# Antibody Fv design against an XRE family transcriptional regulator

The Fv covers a patch of helix and loop on its target, a bacterial XRE family transcriptional regulator. Leucine, alanine and tryptophan side chains lie there beside accessible backbone and several arginines. The starting design meets this surface with its three heavy-chain CDR loops.

Target sequence: MPKKPPDSPILDARYWKLMKRVAANIKRVRSERRLTQEDMLSLGFERRWFQRIESGTYSVSLPTLDRLARAFKVDVSEFFHP

Starting design: VH: QVQLVQSGAEVKKPGSSVKVSCKASGGRIAFLLISWVRQAPGQGLEWMGWIIAVYDTTNYAQKFQGRVIITADESSNTAYMELNSLKSEDTAVYYCAKGHLYIPPDNGGAMYNYIEIWGQGTMVTVSS VL: DIVLTQTPLSLPVSLGDQASISCRSSQSVVDSNGDNWLHWYLQKPGQSPKLLIYKASNRASGVPDRFSGSGSGTDFTLKISRVEAEDLGVYFCSQSDPYARVTFGAGTKLELK

Co-folded model of the target and the binder:
Amino acid sequence: MPKKPPDSPILDARYWKLMKRVAANIKRVRSERRLTQEDMLSLGFERRWFQRIESGTYSVSLPTLDRLARAFKVDVSEFFHP
Amino acid sequence: QVQLVQSGAEVKKPGSSVKVSCKASGGRIAFLLISWVRQAPGQGLEWMGWIIAVYDTTNYAQKFQGRVIITADESSNTAYMELNSLKSEDTAVYYCAKGHLYIPPDNGGAMYNYIEIWGQGTMVTVSS
Amino acid sequence: DIVLTQTPLSLPVSLGDQASISCRSSQSVVDSNGDNWLHWYLQKPGQSPKLLIYKASNRASGVPDRFSGSGSGTDFTLKISRVEAEDLGVYFCSQSDPYARVTFGAGTKLELK
């Protein structure tokens, strides 16, 4: 299970609002593709880690967003819709 | 639960090619790590390569690089292994297998697996 | 490439015996989380291999508790506390490197005396 990211003054409320928006878009795209959490585990994610990604409580990296875009067959910009 | 069903036994001449199919049920093949492993009569297990179709990535064992092509077709939910330029020493049972994949975050792209589910095997006999 | 060396290659037993099989890796199979990517498979006569133990010590679903795996780093052991007839076959250890490439040990044939 990947470690929870440390709290930092630069990762403030503004940043975590961005992560909530990204998480909501990830969940939306996954639902539109009719993919289950089991499908995501098959692609190398760990259950609790993926749950944190979709709840917006994990600071997701660009390599992880790229993996998700490939899995969902979308451009990475899909995860940033307002 | 994922199940893997392979195509039937084949008899081939040296110099020809074989393409073994592996149809998945209970899961979408494009989202699975699919390995191919062979076993010559009375011998051990030899990993040939894997595919993760949705990531557009394959990895082949050095021994088979240039002779093996592993593909997947999402519409038929089937993976394939093609082995070219067959020799008598390629006589073996060929297995497809589903792995459990783990790609840890922020670790240089490291990938780990273990094989969870095996197909029933396909005997390929290469004889002159 | 990581080489796995199994000992013994043949293990004759009587039913009810304890059996022990060793697997040594030429390099550590530990990931950054401390997990060992060393696994055990059983191939019964005429059957496909089946997963027995994953990540050194975790029994796969449906595997009886008479099977146990132990070890870390480079040295691993599979133990069967009381051998039954259905346990006969060939045992393979296997590893995943950080590129998900797989190697197998040569196998250990568990057979009746």
């Amino acid at each position: 299970m990947p470690k929870k990211p440390p709290d930092s003054p630069i990762l403030d409320a503004r940043y975590w609002k961005l992560m909530k928006r990204v998480a909501a878009n990830i969940k939306r795209v996954r639902s539109e593709r009719r993919l289950t959490q089991e499908d995501m585990l098959s692609l190398g994610f760990e259950r609790r880690w993926f749950q944190r990604i979709e709840s917006g409580t994990y600071s997701v990296s660009l390599p992880t967003l790229d993996r998700l875009a490939r899995a969902f067959k979308v451009d990475v910009s899909e995860f940033f819709h307002p | 639960q994922v199940q893997l069903v392979q195509s039937g036994a084949e008899v081939k001449k040296p110099g020809s090619s074989v393409k073994v199919s592996c149809k998945a049920s209970g899961g979408r093949i494009a989202f699975l790590l699919i390995s191919w492993v062979r076993q010559a009569p009375g011998q051990g297990l030899e990993w040939m390569g894997w595919i993760i179709a949705v990531y557009d990535t394959t990895n082949y064992a050095q021994k088979f690089q240039g002779r093996v092509i592993i593909t997947a077709d999402e519409s038929s939910n089937t993976a394939y292994m093609e082995l070219n330029s067959l020799k008598s020493e390629d006589t073996a049972v060929y297995y497809c297998a589903k792995g459990h994949l783990y790609i840890p975050p922020d670790n240089g792209g490291a990938m780990y697996n273990y094989i969870e589910i095996w197909g029933q095997g396909t005997m390929v006999t290469v004889s002159s | 490439d990581i080489v796995l060396t199994q000992t013994p290659l043949s293990l004759p037993v009587s039913l009810g015996d304890q059996a022990s099989i060793s697997c040594r890796s030429s390099q550590s199979v530990v990931d950054s989380n401390g997990d060992n990517w060393l696994h055990w498979y059983l191939q019964k006569p005429g059957q496909s291999p089946k997963l027995l133990i994953y990540k050194a010590s975790n029994r796969a679903s449906g595997v009886p508790d008479r099977f146990s795996g132990s070890g870390s780093g480079t040295d691993f052991t599979l133990k069967i506390s009381r051998v039954e007839a259905e346990d006969l076959g060939v045992y393979f250890c296997s590893q995943s490197d950080p590129y998900a490439r797989v190697t197998f040990g040569a196998g250990t044939k568990l057979e009746l005396k």

All structures and binding outcomes here are computational estimates, and none has been measured. Numbering is sequential along each chain and follows no antibody scheme.

Mutant 1. Heavy-chain Arg28 to Phe with Leu32 to Phe is predicted to reduce affinity. In CDR-H1, Arg28 sits near the like charge of target Arg33, and Leu32 grazes target Ser42. Removing that repulsion might seem helpful, but the mutant has no reliable modelled pose, so contacts cannot explain the loss.

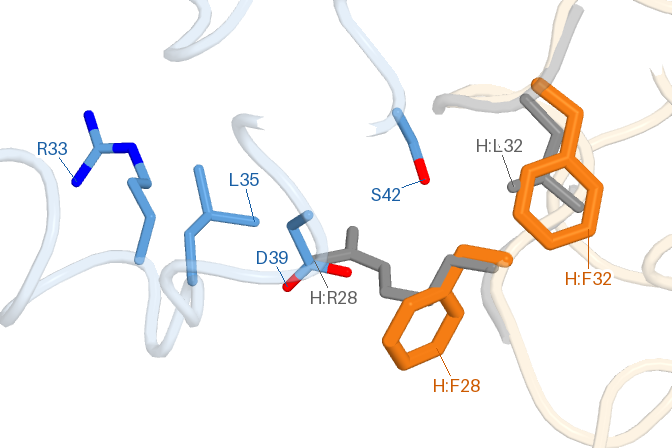
Heavy-chain Arg28 to Phe and Leu32 to Phe, with old side chains gray, new ones orange, and target Arg33, Leu35, Asp39 and Ser42 blue. Here and below, any dashes link polar atoms that lie close in one sampled model; the description keeps to bonds found in a majority of the models.

Mutant 2. In brief, the prediction for heavy-chain Phe31 to Leu with Leu101 to Tyr is much worse. Both original residues rest on target Leu43, with Phe31 also reaching target Leu35 and Leu101 reaching target Gly44. The new pose is uncertain, but shrinking one side chain while enlarging the other may spoil this nonpolar fit.

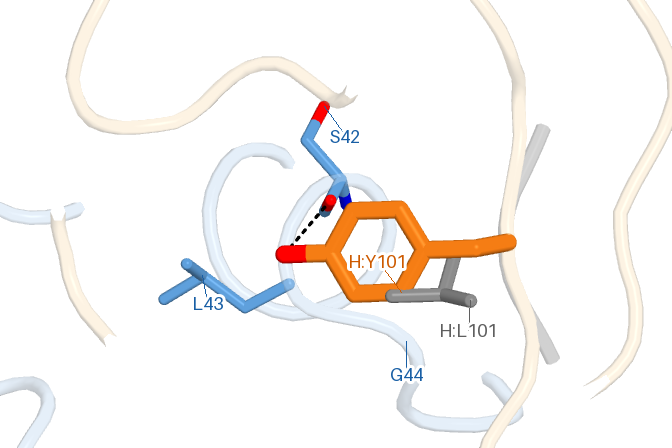
Heavy-chain Leu101 to Tyr beside target Ser42, Leu43 and Gly44.

Mutant 3. With heavy-chain Tyr102 to His and Ile103 to Arg, modelled affinity is lower than that of the running best. In CDR-H3, Tyr102 lies against target Glu46, while Ile103 hydrogen-bonds through its backbone to target Gly44 and Arg67 and leans on the latter. No dependable pose emerges, though an arginine at 103 could plausibly repel target Arg67.

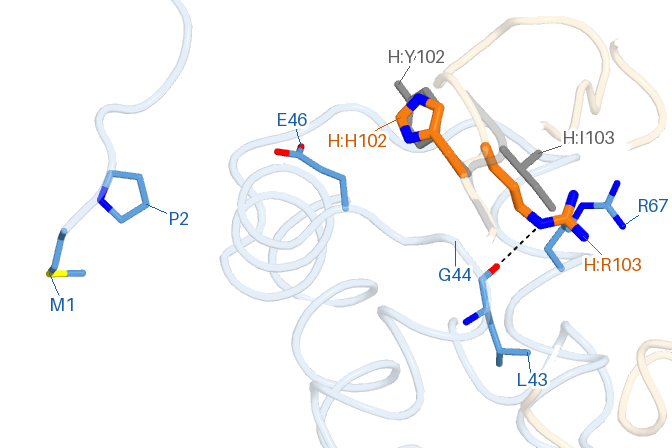
Heavy-chain Tyr102 to His and Ile103 to Arg near target Gly44, Glu46 and Arg67.

Mutant 4. Heavy-chain Arg28 to Met, Leu101 to Thr, Tyr102 to Ile and Pro105 to Asp together reduce predicted affinity. Leu101 and Pro105 originally cover target Leu43 and Trp49, respectively. Polar replacements probably suit those nonpolar partners less well, although the new contacts are unresolved.

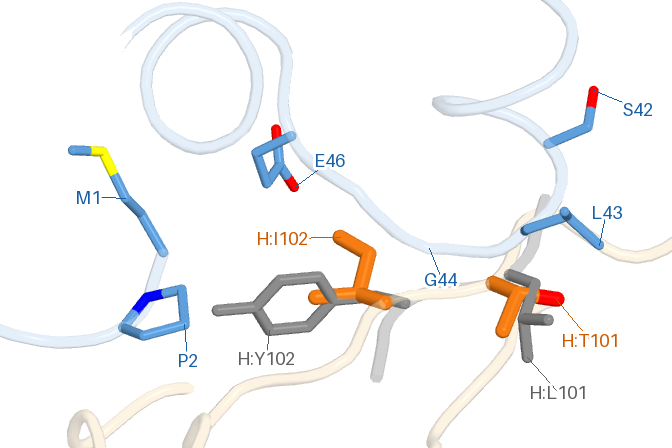
Heavy-chain Leu101 to Thr and Tyr102 to Ile near target Leu43, Gly44 and Glu46.

Mutant 5. For heavy-chain Arg28 to Ser with Val54 to Phe, the computed verdict is much worse. Val54 in CDR-H2 fits against target Leu43 and Ala71, where a phenyl ring may be too large. The mutant cannot be placed reliably, and the serine's share of the loss is unknown.

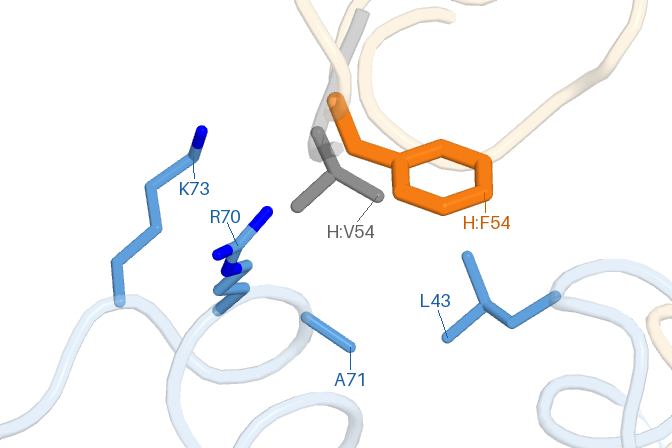
Heavy-chain Val54 to Phe among target Leu43, Arg70, Ala71 and Lys73.

Mutant 6. With heavy-chain Thr57 to Glu and Tyr102 to Arg, predicted affinity is far higher than that of the running best. Thr57 in CDR-H2 has no steady partner, whereas Glu57 forms salt bridges with target Arg67 and Arg70. Arg102 lies against target Glu46, as the tyrosine does. Nearby, heavy-chain Val54 gains a backbone hydrogen bond to target Lys73 and heavy-chain Ile103 gains packing with target Gly44 and Phe45, while heavy-chain Tyr55 loses its hydrogen bond to target Arg67. Better charge matching is a likely reason, though neither substitution is tested alone. Both are carried forward.

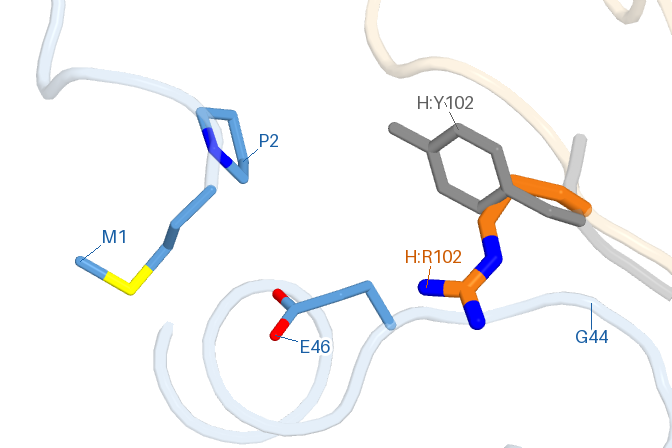
Heavy-chain Tyr102 to Arg with target Met1, Pro2, Gly44 and Glu46.

Mutant 7. Heavy-chain Tyr55 to Asp with Gly108 to Met is expected to reduce affinity. Tyr55 hydrogen-bonds to the backbone of target Leu43 and nestles among target Leu43, Arg67, Arg70 and Ala71. Asp55 keeps only the Arg70 contact, and heavy-chain Glu57 loses its salt bridges. Met108 settles on target Pro63 and heavy-chain Arg28 pairs with target Asp39, apparently without making up the difference.

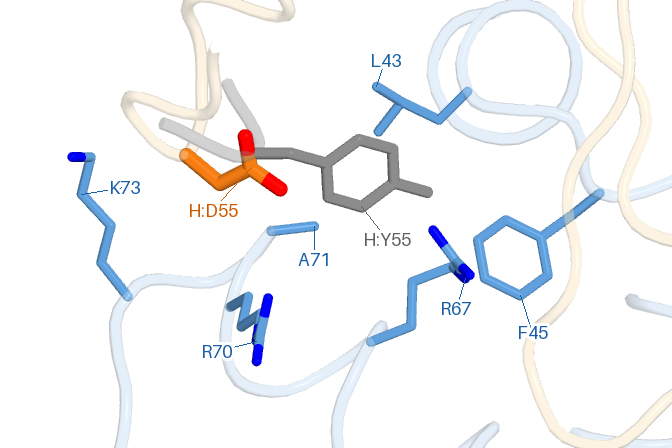
Heavy-chain Tyr55 to Asp among target Leu43, Arg67, Arg70 and Ala71.

Mutant 8. Heavy-chain Ala53 to Val, Tyr55 to Pro, Leu101 to Phe and Asp106 to Gly are, in short, predicted to be much worse. The set removes the Tyr55 ring and the Asp106 side chain, at a position that hydrogen-bonds to target Tyr58. Proline and glycine may also reshape the loops, but there is no trustworthy pose to check.

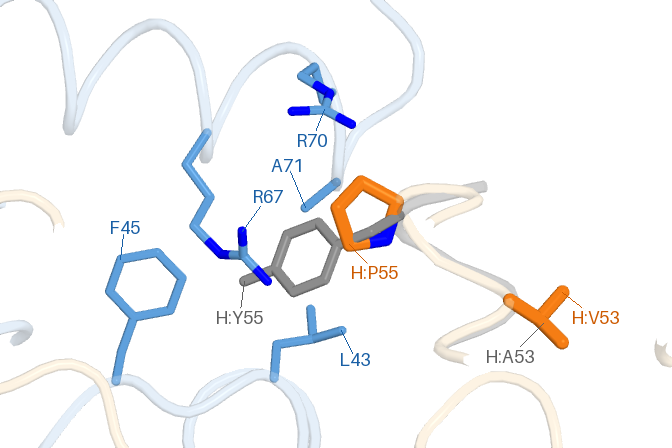
Heavy-chain Tyr55 to Pro and Ala53 to Val near target Leu43, Arg67 and Ala71.

Mutant 9. With heavy-chain Tyr55 to Phe and Gly108 to Tyr, computed affinity is lower than that of the running best. Phe55 still meets target Leu43 and Ala71 but lacks the hydroxyl for the hydrogen bond. Gly108 skims target Pro63, whereas Tyr108 finds no lasting partner. Heavy-chain Arg102 also leaves target Glu46, although heavy-chain Arg28 gains a salt bridge to target Asp39. Either substitution could account for the loss.

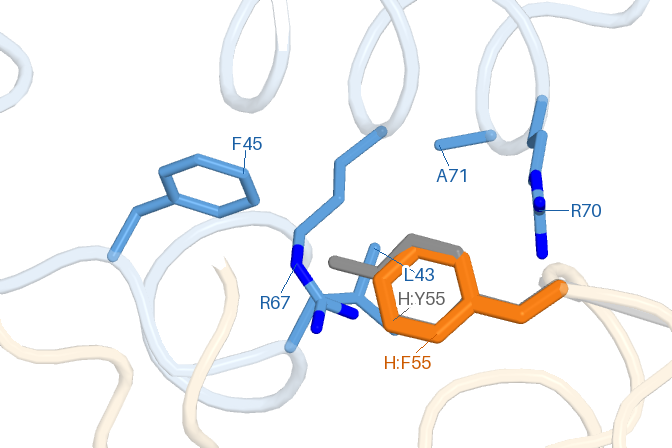
Heavy-chain Tyr55 to Phe with target Leu43, Arg67, Arg70 and Ala71.

Mutant 10. Heavy-chain Val54 to Thr with Gly109 to Tyr enhances predicted affinity. Threonine is close to valine in shape and keeps the same contacts. In CDR-H3, Gly109 only brushes the target, while Tyr109 lies against target Pro63 and hydrogen-bonds to target Asp66. The backbone of heavy-chain Gly108 also gains a hydrogen bond to target Arg67. The added contact suggests a reason without isolating the tyrosine, and both substitutions join the running best.

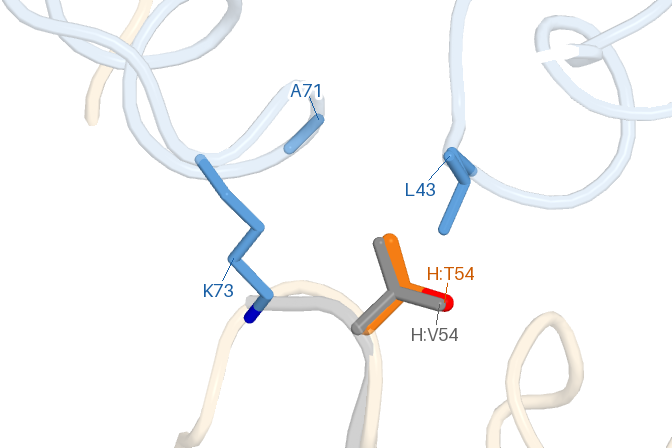
Heavy-chain Val54 to Thr beside target Leu43, Ala71 and Lys73.

Mutant 11. Summed up, heavy-chain Ile52 to Arg with Tyr109 to Glu is modelled as much worse. Ile52 scarcely reaches target Leu43, but Arg52 hydrogen-bonds to its backbone, and heavy-chain Tyr55 and Leu101 respectively lose their hydrogen bond and packing there. Glu109 gives up the tyrosine's contacts and merely grazes target Arg67, which also loses its salt bridge to heavy-chain Glu57. The new hydrogen bond seems a poor trade for this disruption.

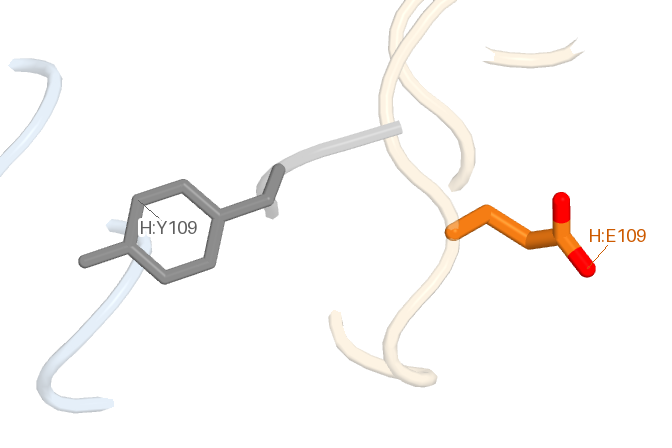
Heavy-chain Tyr109 to Glu, with the old binder laid onto the new pose and no target residue near enough to draw.

Mutant 12. With heavy-chain Ala53 to Gly, Tyr55 to Lys, Leu101 to Pro and Ile103 to Gly, expected affinity is far below that of the running best. The substitutions remove side chains that cover target Leu43, Phe45 and Trp49, and put a positive charge at a position beside target Arg67. Lost packing and repulsion are both plausible, but the mutant's placement is uncertain.

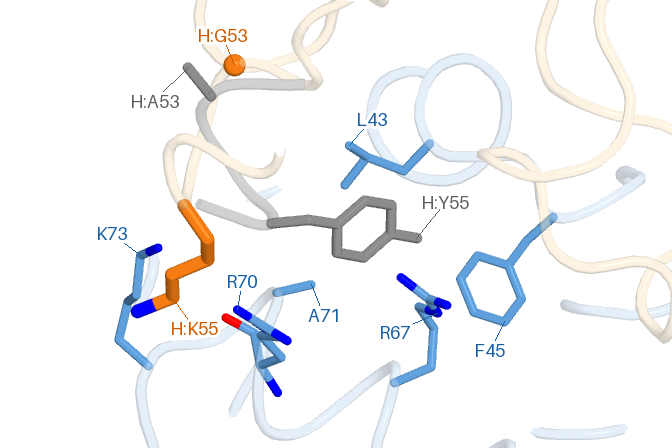
Heavy-chain Tyr55 to Lys and Ala53 to Gly, laid onto the earlier design's pose near target Leu43, Arg67 and Arg70.

Mutant 13. Heavy-chain Tyr55 to Phe with Arg102 to Tyr is predicted to be roughly neutral for affinity. Phe55 loses the hydrogen bond to target Leu43 and contact with target Arg67, but picks up target Phe45. Tyr102 trades target Glu46 for a light touch on target Gly44, and heavy-chain Glu57 loses its bridge to target Arg70. The hydroxyl at 55 therefore seems dispensable in this setting. The running best is unchanged.

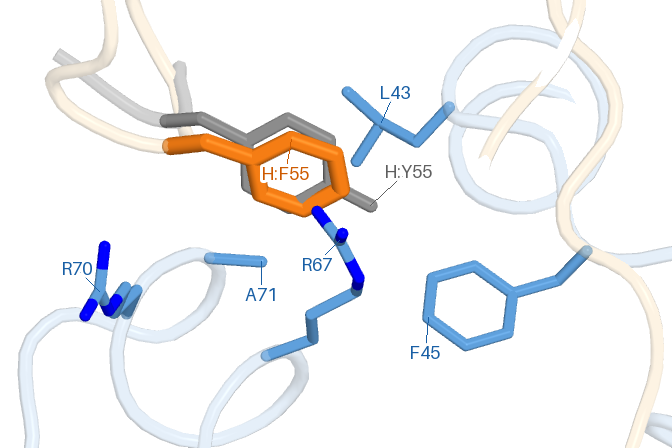
Heavy-chain Tyr55 to Phe with target Leu43, Phe45, Arg67 and Ala71.

Mutant 14. For heavy-chain Arg28 to Asp, Thr54 to Glu, Arg102 to Ser and Tyr109 to Lys, the prediction is much worse. Glu54 brings a longer, charged side chain to a position facing target Leu43 and Ala71, while Lys109 removes the ring that covers target Pro63. These may both be costly, though no firm pose confirms it.

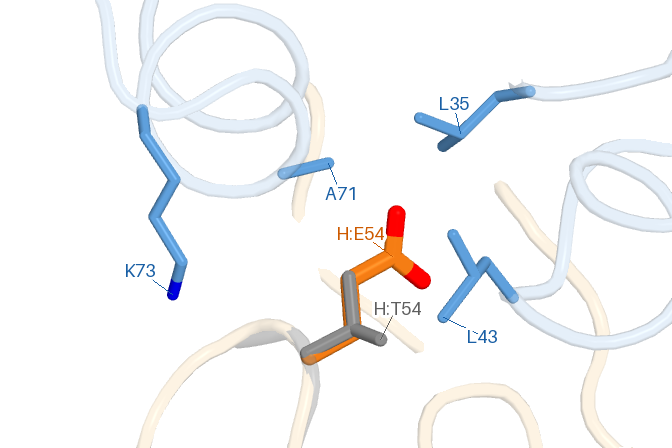
Heavy-chain Thr54 to Glu, laid onto the earlier design's pose near target Leu35, Leu43, Ala71 and Lys73.

Mutant 15. With heavy-chain Ala53 to Trp, Arg102 to Tyr and Asn107 to Asp, plus light-chain Asn33 to Tyr, modelled affinity is higher than that of the running best. Trp53, like alanine, only skims target Lys73, and position 107 remains without a steady partner. Tyr102 leaves target Glu46 to graze target Gly44, while light-chain Tyr33 in CDR-L1 newly brushes target Pro2. The salt bridge from heavy-chain Glu57 to target Arg70 and the hydrogen bond from heavy-chain Gly108 to target Arg67 disappear. These contacts do not explain the gain. All four substitutions are kept.

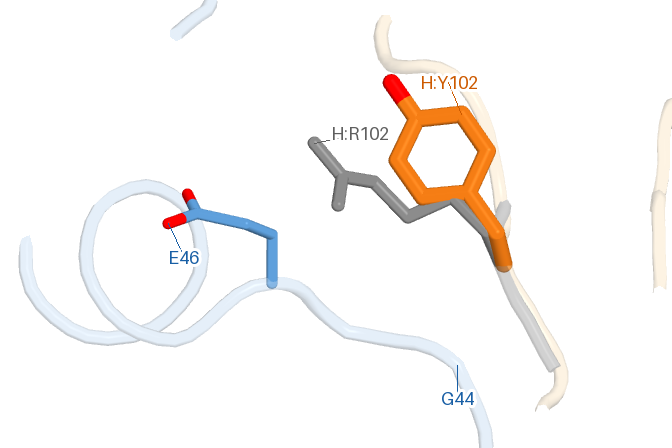
Heavy-chain Arg102 to Tyr beside target Gly44 and Glu46.

Mutant 15 is the overall best, with predicted affinity far above that of the start. It carries heavy-chain Trp53, Thr54, Glu57, Asp107 and Tyr109 and light-chain Tyr33, with heavy-chain 102 back at tyrosine.

Final design: VH: QVQLVQSGAEVKKPGSSVKVSCKASGGRIAFLLISWVRQAPGQGLEWMGWIIWTYDETNYAQKFQGRVIITADESSNTAYMELNSLKSEDTAVYYCAKGHLYIPPDDGYAMYNYIEIWGQGTMVTVSS VL: DIVLTQTPLSLPVSLGDQASISCRSSQSVVDSYGDNWLHWYLQKPGQSPKLLIYKASNRASGVPDRFSGSGSGTDFTLKISRVEAEDLGVYFCSQSDPYARVTFGAGTKLELK

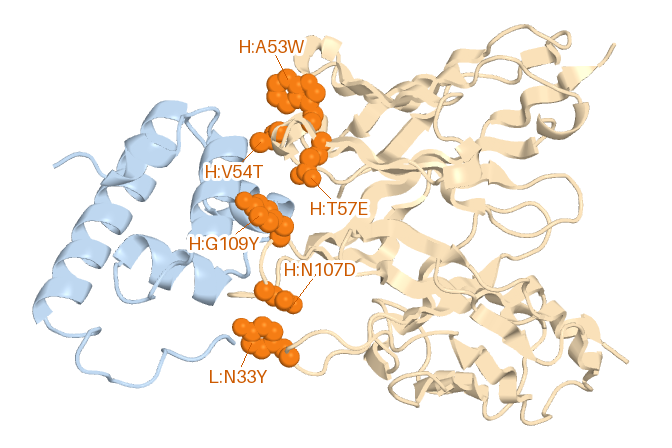
The final complex, with the target pale blue, the binder pale orange and side chains that differ from the start as orange spheres.

The predictions favor a largely nonpolar cover over target Leu43, made from heavy-chain Phe31, Leu101, a compact valine or threonine at 54 and an aromatic ring at 55. Heavy-chain Ile103 pairs with the backbone of target Gly44 and joins heavy-chain Pro105 on target Trp49. Further along CDR-H3, Asp106 hydrogen-bonds to target Tyr58, and tyrosine at 109 suits target Pro63 and Asp66. Glutamate at heavy-chain 57, near the target's arginines, accompanies a large predicted gain, although its salt bridges are not a steady feature of the final interface. Heavy-chain 102 accepts tyrosine or arginine.

Because every mutant combines substitutions, the warnings are inferences. The predictions disfavor bulk or charge at heavy-chain 54, loss of the ring at 31, 55 or 109, and replacement of heavy-chain Leu101 or Ile103.